The target is a cupin domain-containing protein from Acidobacteriota: MSSLPRLYQWDEIALEKVTEMVARKVVVGDREMLAQVYLKQGTLVPLHEHESEQMTYVLQGALRFLVDGEELTVREGEVLRIPGHRAHQVVALEDTFVLGVFSPVRNAVTA

The starting antibody Fv, with its heavy chain (HC) and light chain (LC) each numbered sequentially: VH: EVQLVESGGGLVQPGGSLRLSCAASEFTVSDYYMSWVRQAPGKGLEWVSVIFHDGRTKYADSVKGRFTISRDNSKNTLYLQMNSLRAEDTGVYYCARLDLSRLDYWGQGTLVTVSS VL: DIQMTQSPSSLSASVGDRVTITCQASQDVFPNLNWYQQKPGKAPKLLIFDADKLQTGVPSRFSASGSGTDFTFTISSLQPEDIATYYCHQGLFYPQTFGQGTRLEIK

This is the structural model for those sequences.
Amino acid sequence: MSSLPRLYQWDEIALEKVTEMVARKVVVGDREMLAQVYLKQGTLVPLHEHESEQMTYVLQGALRFLVDGEELTVREGEVLRIPGHRAHQVVALEDTFVLGVFSPVRNAVTA
Amino acid sequence: EVQLVESGGGLVQPGGSLRLSCAASEFTVSDYYMSWVRQAPGKGLEWVSVIFHDGRTKYADSVKGRFTISRDNSKNTLYLQMNSLRAEDTGVYYCARLDLSRLDYWGQGTLVTVSS
Amino acid sequence: DIQMTQSPSSLSASVGDRVTITCQASQDVFPNLNWYQQKPGKAPKLLIFDADKLQTGVPSRFSASGSGTDFTFTISSLQPEDIATYYCHQGLFYPQTFGQGTRLEIK
């Protein structure tokens, strides 16, 4: 909306419960968005795809991705880049906290 | 409505080659993953190959090195080049659109017969 | 590779009967399990995707359920036009795989 700089504080953004297993906070820019996403152990994010390129930075825990049939485990301190339109499914191997980065902005964020 | 029309099947001798075509309408082939699935006479369905929207491909082990899936986006057409054909390749070949993990639209199929 | 085992391989039932077909995957594919109908001489047609979701235009007498490795397909009241072979399919892992099929006939 405004072209002016805007400071966001994560602790002032309300946590949105997406499902019983997934909660998030989002900050939306013009060309990209950041999402803090919390996933309980065992959470399944079913196979999906979206236009946005995704970088998933696991800050705590571990996620198992399936990307076009190939399994990839992303652990604390690691980042997985998924190109736009690449189908993927995710399972949380433990309680997991991630920073998701998406460009362009996407309407729904679970993982 | 979405339509897929296969062509190019026929009778061929072992060791021969054929190229199958699948013309798509009502959607853009490059926006989807596309697959070939075959069915030997009186038998079940067997997945053959997929091409992803970015052009990467995968193949069943039984056809690897002999078959090549491709597409021509300007003609909105999917292809299957089949080389070094064997009797066990005999069957009806379907092209199908892969939406995530499901094959939501199928062509009518084209018959390939590999026989001396 | 994931093996998909359907049961039974064939069955006969009367119009109006409830018909149940099962599919067992050799590893967890949930929810990525689909069901197809193939009438004699025709191409397969998607009926149910993602374990339990009905494809557009498919009659409500068709349903399915399952989780993990065990999946069930049901026709609540068999109709004459339901004569076909039914296949389960997983498209999550490569190679994609189908069950052997279940041939359904009307008594």
């Amino acid at each position: 909306m405004s072209s002016l700089p805007r400071l966001y504080q994560w602790d002032e953004i309300a946590l949105e419960k997406v499902t019983e297993m997934v909660a998030r906070k989002v900050v939306v820019g013009d060309r990209e968005m950041l999402a803090q996403v919390y996933l309980k152990q065992g959470t399944l994010v079913p196979l999906h795809e979206h236009e946005s390129e995704q970088m998933t930075y696991v800050l705590q825990g571990a996620l198992r991705f399936l990307v076009d049939g190939e399994e990839l485990t992303v652990r604390e301190g690691e980042v997985l880049r998924i190109p736009g339109h690449r189908a993927h499914q995710v399972v949380a191997l433990e309680d997991t906290f991630v920073l998701g980065v998406f460009s362009p902005v996407r309407n729904a964020v679970t993982a | 409505e979405v339509q897929l029309v296969e062509s190019g099947g026929g009778l061929v001798q072992p060791g021969g080659s054929l190229r199958l075509s699948c013309a798509a309408s009502e959607f853009t082939v490059s926006d989807y993953y596309m697959s070939w699935v075959r069915q030997a006479p009186g038998k079940g369905l067997e997945w053959v190959s997929v091409i992803f929207h970015d052009g990467r491909t995968k193949y069943a082990d039984s056809v690897k090195g002999r078959f090549t899936i491709s597409r021509d986006n300007s003609k909105n057409t999917l292809y299957l080049q089949m080389n070094s054909l064997r009797a066990e390749d005999t069957g009806v070949y379907y092209c199908a659109r892969l939406d995530l993990s499901r094959l939501d639209y199928w062509g009518q199929g084209t018959l390939v017969t590999v026989s001396s | 590779d994931i093996q998909m085992t359907q049961s039974p391989s064939s069955l006969s039932a009367s119009v109006g009967d409830r018909v149940t077909i099962t599919c067992q995957a050799s590893q967890d594919v949930f929810p990525n399990l689909n069901w197809y109908q193939q009438k004699p001489g025709k191409a397969p047609k998607l009926l149910i995707f993602d374990a339990d979701k009905l494809q557009t235009g498919v009659p409500s007498r068709f349903s399915a359920s399952g989780s993990g490795t065990d999946f069930t397909f049901t026709i609540s009241s068999l109709q004459p036009e339901d004569i076909a072979t039914y296949y389960c399919h997983q498209g999550l892992f490569y190679p994609q795989t189908f069950g052997q099929g279940t041939r359904l006939e009307i008594k």

All structures and binding changes here are computed predictions, not laboratory measurements.

Problem: LC F30 rests against target L44, and LC F93 against target L66. What consequence does LC F30L/F93K have for predicted binding?

Solution: Predicted binding weakens, so the starting design remains the parent, the best design so far. LC K93 keeps target L66 and forms a salt bridge with E71, and LC P31 meets target L44, but LC L30 only grazes the target. The new charge pair may not repay the loss of two aromatic rings.

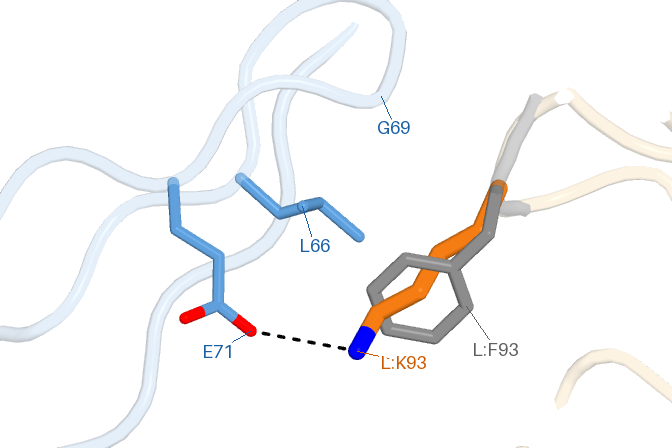
LC F93K near target L66, G69 and E71, with the old side chain gray, the new one orange and target residues blue. Each close-up shows one of several predicted models, with close polar atoms joined by dashes; the text follows the consensus of the predictions, so the two can differ.

Problem: HC S101 grazes target L47, LC N32 hydrogen-bonds to target Q89, and LC Y94 lies against target D68 and G69. True or false: HC S101I with LC N32Q/Y94Q is predicted to favor binding.

Solution: False; it is predicted to disfavor binding strongly. No reliable complex emerges, so blame cannot be assigned among the swaps.

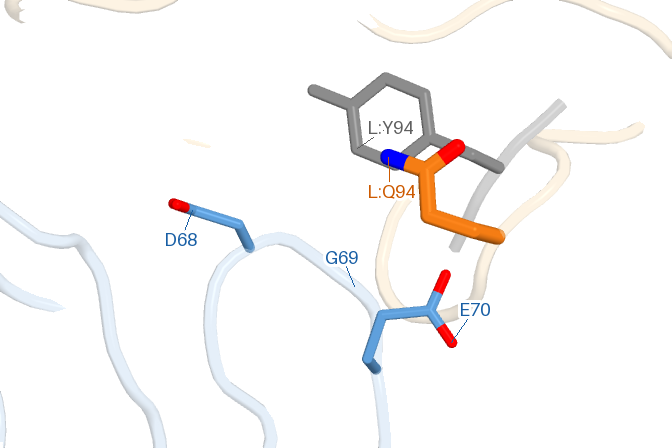
LC Y94Q beside target D68, G69 and E70.

Problem: HC F52 touches target D68, while LC L92 nestles against target L47, L66 and Q89. What's the predicted effect of HC F52K with LC L92Q?

Solution: Negative, and strongly so. The model cannot place the antibody with confidence. Trading two hydrophobic side chains for flexible polar ones may remove needed packing.

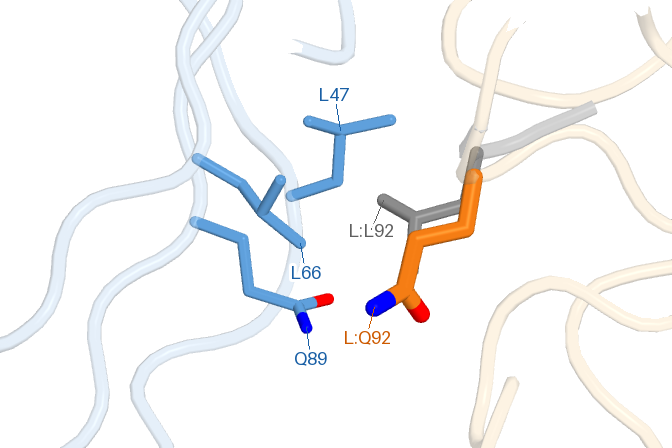
LC L92Q overlaid on the parent's pose, with target L47, L66 and Q89.

Problem: HC R56 forms a salt bridge with target D68 and leans on the like-charged R86. LC L92 touches target L47, L66 and Q89. What does HC R56K with LC L92I do to predicted binding?

Solution: Predicted binding becomes weaker. The lysine keeps the salt bridge and stays near the charge of target R86 but no longer packs against it, while the isoleucine loses target Q89. Both swaps are conservative, which suggests that shape matters here.

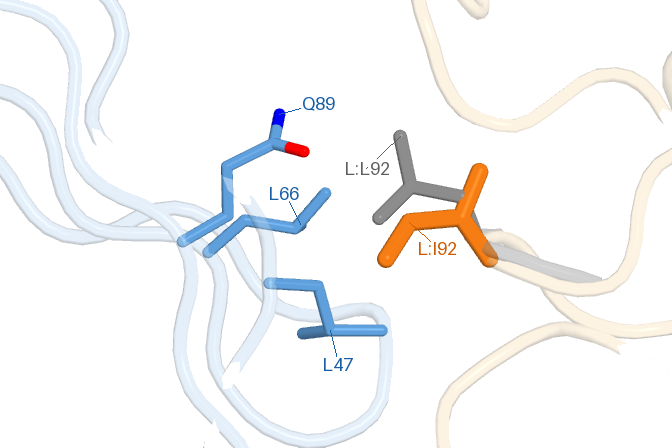
LC L92I with target L47, L66 and Q89.

Problem: HC F52 and R56 both contact target D68, and the arginine also touches target R86. True or false: relative to the parent, HC F52I/R56D is expected to favor binding.

Solution: False; it is expected to disfavor binding. Both new residues contact target R86 rather than D68, the aspartate through a salt bridge, and HC Y33, HC K58 and LC L92 each lose a contact. Relieving the charge repulsion seems not to make up for abandoning target D68.

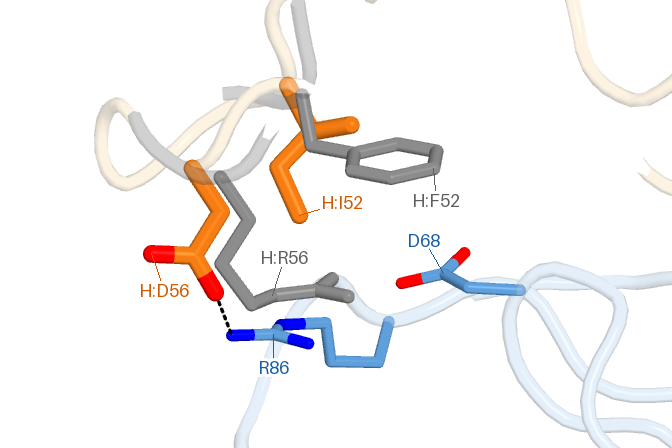
HC F52I/R56D with target D68 and R86.

Problem: HC R56 pairs with target D68, and LC F93 covers target L66. How does HC R56V with LC F93D affect modelled binding?

Solution: Negatively, by a wide margin, and no dependable pose remains. Plausibly, valine forfeits the salt bridge while aspartate brings a negative charge to a hydrophobic spot near target E71.

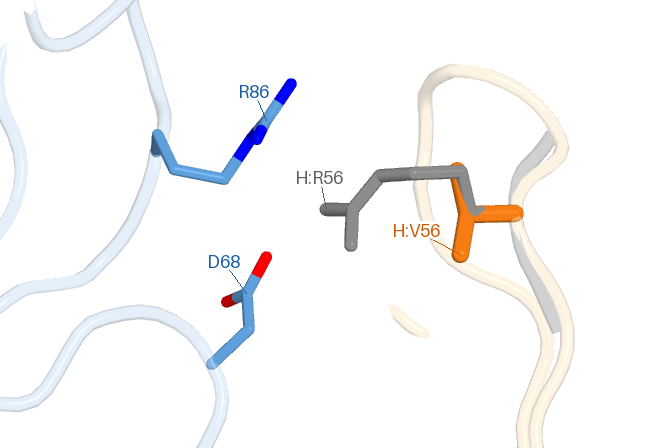
HC R56V overlaid on the parent's pose, with target D68 and R86.

Problem: HC F52 sits against target D68, and LC L92 against target L47, L66 and Q89. What consequence does HC F52H with LC L92H have for predicted binding?

Solution: Predicted binding becomes stronger, and this variant is the new parent. HC H52 adds a hydrogen bond to target D68, which HC Y33 releases. LC H92 leaves target L47 and Q89, keeps L66 and hydrogen-bonds to E71. LC P31 and F93 gain packing, and LC Y94 gains a backbone hydrogen bond with target G69. Rings that can both pack and donate hydrogen bonds probably suit this acidic stretch, though neither swap is tested alone.

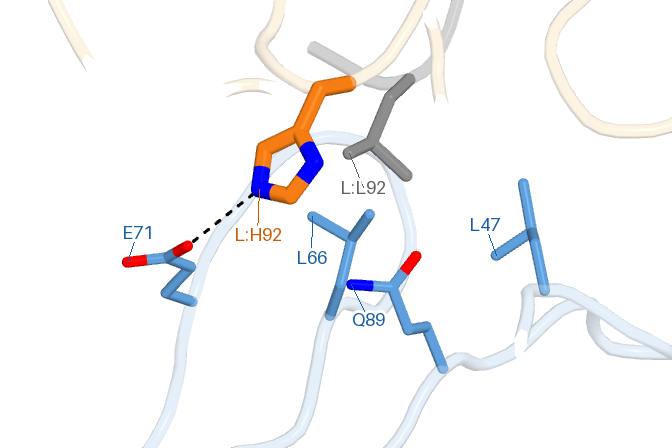
LC L92H with target L47, L66, E71 and Q89.

Problem: LC F30 touches target L44. LC Y94 lies along target D68 and G69, bonded to the latter backbone to backbone. True or false: LC F30Y/Y94R is predicted to favor binding.

Solution: False; predicted binding is essentially unaffected, and the parent stays. Both new residues keep the old contacts, while HC Y33 regains its bond to target D68 and HC R56 stops packing against target R86. Arginine's long stem may stand in for the ring, and the backbone bond needs no particular side chain.

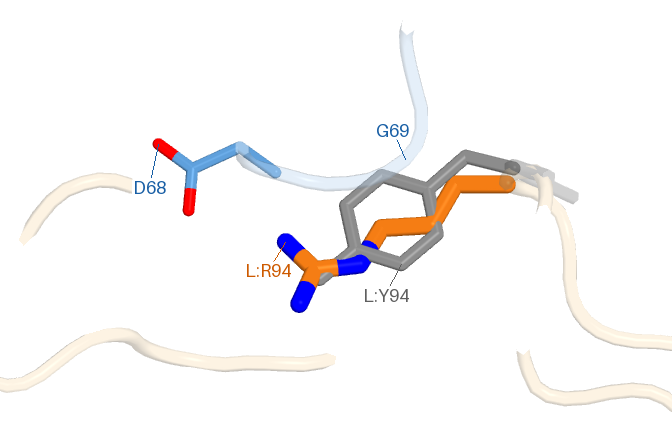
LC Y94R with target D68 and G69.

Problem: HC Y33 hydrogen-bonds to the backbone of target A87, HC D54 forms a salt bridge with target R86, and LC P31 touches target L44. What's the predicted effect of HC Y33S/D54S with LC P31G?

Solution: Negative. The drop is large and the pose uncertain. All three side chains shrink, probably costing packing and the salt bridge, and glycine may loosen its loop.

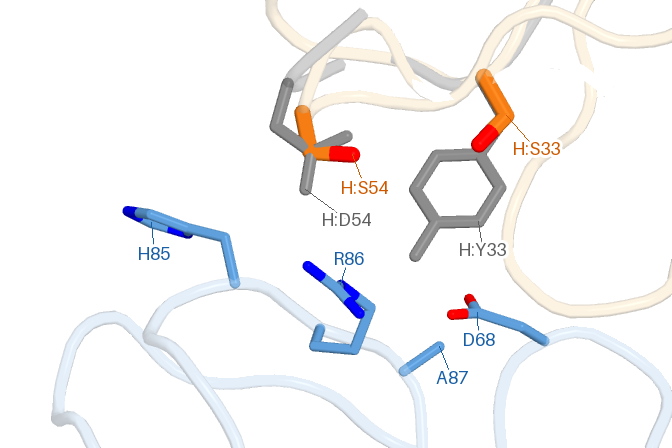
HC Y33S/D54S overlaid on the parent's pose, with target D68, H85, R86 and A87.

Problem: HC L100 presses on target L47 and H48, LC H92 engages target L66 and E71, and LC Y94 lines target D68 and G69. What does HC L100G with LC H92Y/Y94F do to modelled binding?

Solution: Modelled binding becomes much weaker, with no trustworthy complex. Glycine cannot supply leucine's packing, and tyrosine may be too bulky for the histidine's place, but the causes cannot be separated.

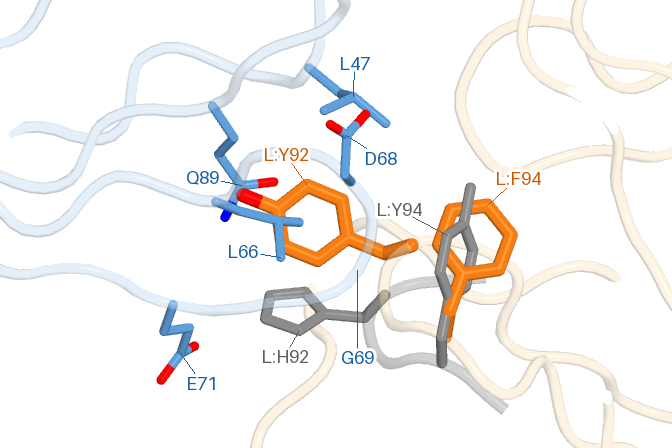
LC H92Y/Y94F overlaid on the parent's pose, with target L47, L66, D68, G69, E71 and Q89.

Problem: HC Y33 bonds to the backbone of target A87, and LC Y94 rests on target D68 and G69. True or false: HC Y33W with LC Y94D is expected to favor binding.

Solution: False; it is expected to disfavor binding greatly, and the antibody has no settled position. The aspartate may be repelled by target D68, and tryptophan may crowd its neighbors.

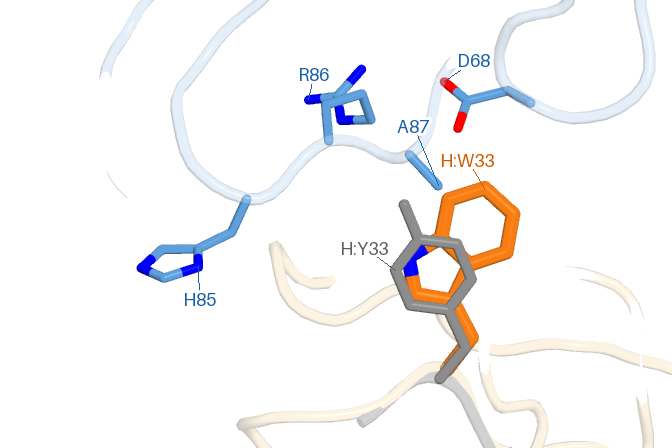
HC Y33W overlaid on the parent's pose, with target D68, H85, R86 and A87.

Problem: HC H53 lies against target H85 and hydrogen-bonds to its backbone, while LC P31 touches target L44. What's the predicted effect of HC H53Q with LC P31N?

Solution: Negative. The glutamine only brushes target H85, and the asparagine leaves target L44 to graze Q89. New packing by HC L100 on target E49 and LC F30 on target V91 apparently does not compensate.

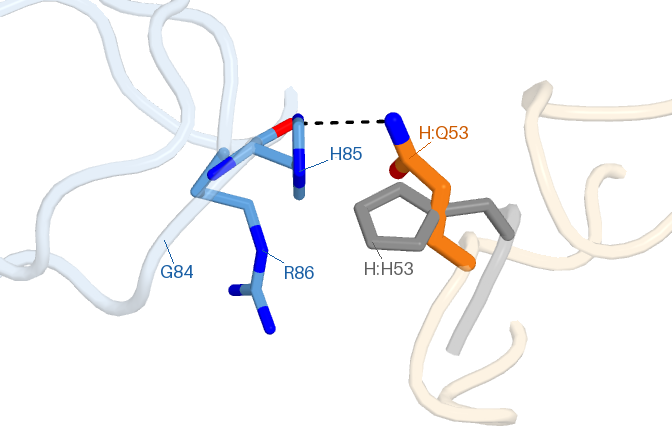
HC H53Q with target G84, H85 and R86.

Problem: LC H92 touches target L66 and hydrogen-bonds to E71, while LC Y94 lines target D68 and G69. What consequence does LC H92R/Y94R have for predicted binding?

Solution: Predicted binding becomes far weaker despite the nearby acidic residues, and no pose is convincing. Because LC Y94R is tolerated alongside LC F30Y, suspicion falls on LC H92R, perhaps too long for its site, or on having two arginines so close together.

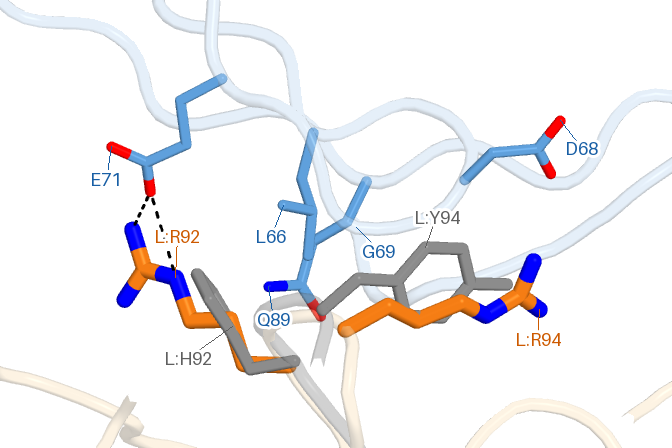
LC H92R/Y94R with target L66, D68, G69, E71 and Q89.

Problem: HC Y33 and H53 hydrogen-bond to the target backbone at A87 and H85, respectively. True or false: relative to the parent, HC Y33R/H53K is predicted to favor binding.

Solution: True, and this variant becomes the parent. HC K53 keeps the backbone bond and adds a salt bridge with target E49, which HC L100 now touches too. HC R33 only skims target A87. The new charge pair is a plausible reason, although the swaps are not tested separately.

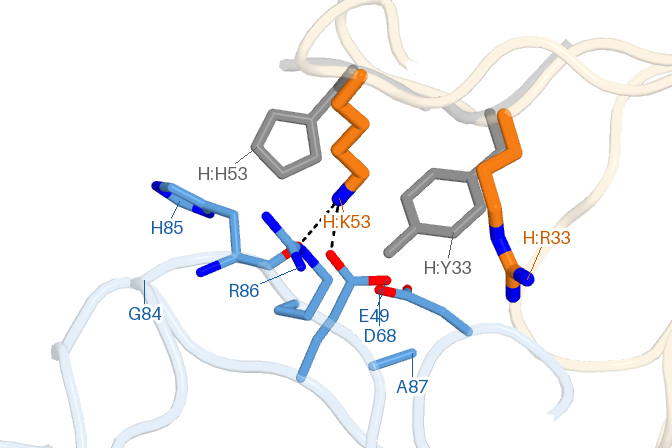
HC Y33R/H53K with target E49, D68, G84, H85, R86 and A87.

Problem: HC R56 pairs with target D68 near R86, and HC L100 spans target L47, H48 and E49. What's the effect of HC R56M/L100N on computed binding?

Solution: Negative. Methionine touches target D68 without a salt bridge, and asparagine keeps only target L47. Losing the charge pair, the leucine's broader packing, or both probably explains the decline.

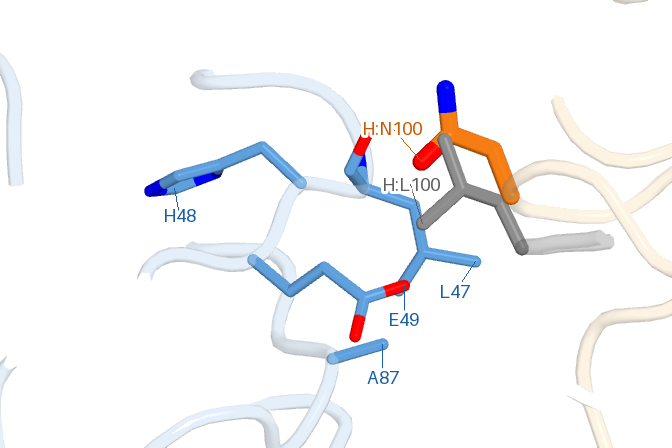
HC L100N with target L47, H48, E49 and A87.

Problem: LC N32 hydrogen-bonds to target Q89, and LC Y94 covers target D68 and G69. What does LC N32S/Y94G do to predicted binding?

Solution: Predicted binding falls sharply, leaving no reliable structure to inspect. Serine may be too short to reach target Q89, and glycine offers no side chain for packing.

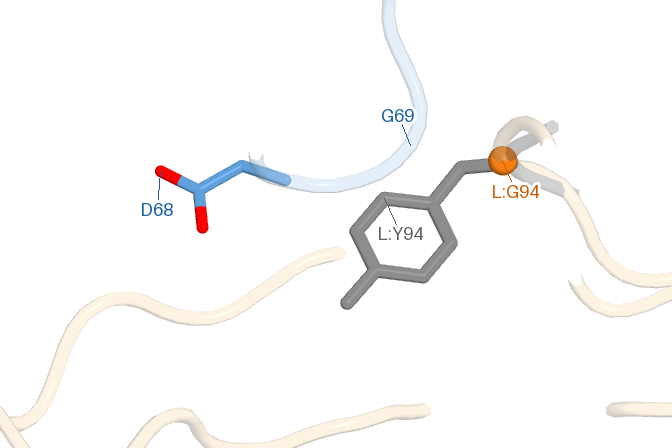
LC Y94G overlaid on the parent's pose, with target D68 and G69.

Problem: HC D99 has no consistent contact with the target, while LC F30 and P31 both touch target L44. True or false: HC D99Y with LC F30Y/P31I is expected to favor binding.

Solution: True, and these swaps are kept. LC Y30 hydrogen-bonds to target R64 and rests on V91, LC I31 covers target L44 and P46, and HC Y99 grazes target E49. LC F30Y also appears in the earlier neutral variant, so any benefit from it may depend on the accompanying swaps. Wider hydrophobic coverage and removal of a negative charge near target E49 could both contribute.

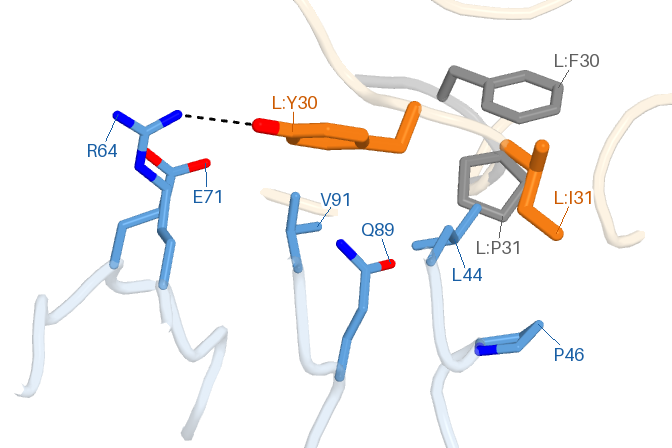
LC F30Y/P31I with target L44, P46, R64, E71, Q89 and V91.

This last variant is the best overall, carrying HC Y33R/F52H/H53K/D99Y and LC F30Y/P31I/L92H. Its interface is modelled with confidence, and it is predicted to bind far better than the starting design.

Its sequence: VH: EVQLVESGGGLVQPGGSLRLSCAASEFTVSDYRMSWVRQAPGKGLEWVSVIHKDGRTKYADSVKGRFTISRDNSKNTLYLQMNSLRAEDTGVYYCARLYLSRLDYWGQGTLVTVSS VL: DIQMTQSPSSLSASVGDRVTITCQASQDVYINLNWYQQKPGKAPKLLIFDADKLQTGVPSRFSASGSGTDFTFTISSLQPEDIATYYCHQGHFYPQTFGQGTRLEIK

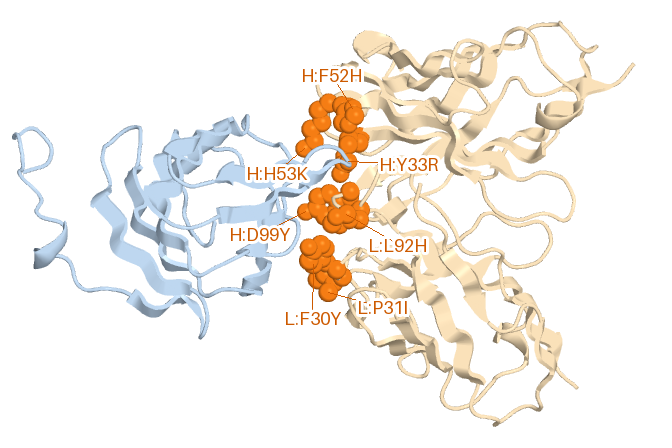
The whole final complex, with the target pale blue, the binder pale orange and side chains that differ from the start as orange spheres.

The predictions favor a binder that matches this target's charges: HC K53 for target E49, HC R56 for target D68, HC K58 for target E70, and HC D54 for target R86. Compact polar rings suit HC 52 and LC 92, where histidines meet target D68 and E71. Hydrophobic side chains are favored at HC 100, over target L47 to E49, and at LC 31, over target L44 and P46. LC Y30 and N32 supply hydrogen bonds to target R64 and Q89, while LC F93 and a large side chain at LC 94 line the target's D68 to E71 stretch.

Since every variant combines swaps, the cautions are inferences. The predictions argue against replacing HC R56, shrinking contact residues to glycine or serine, placing aspartate at LC 93 or 94, or putting a long or bulky side chain at LC 92.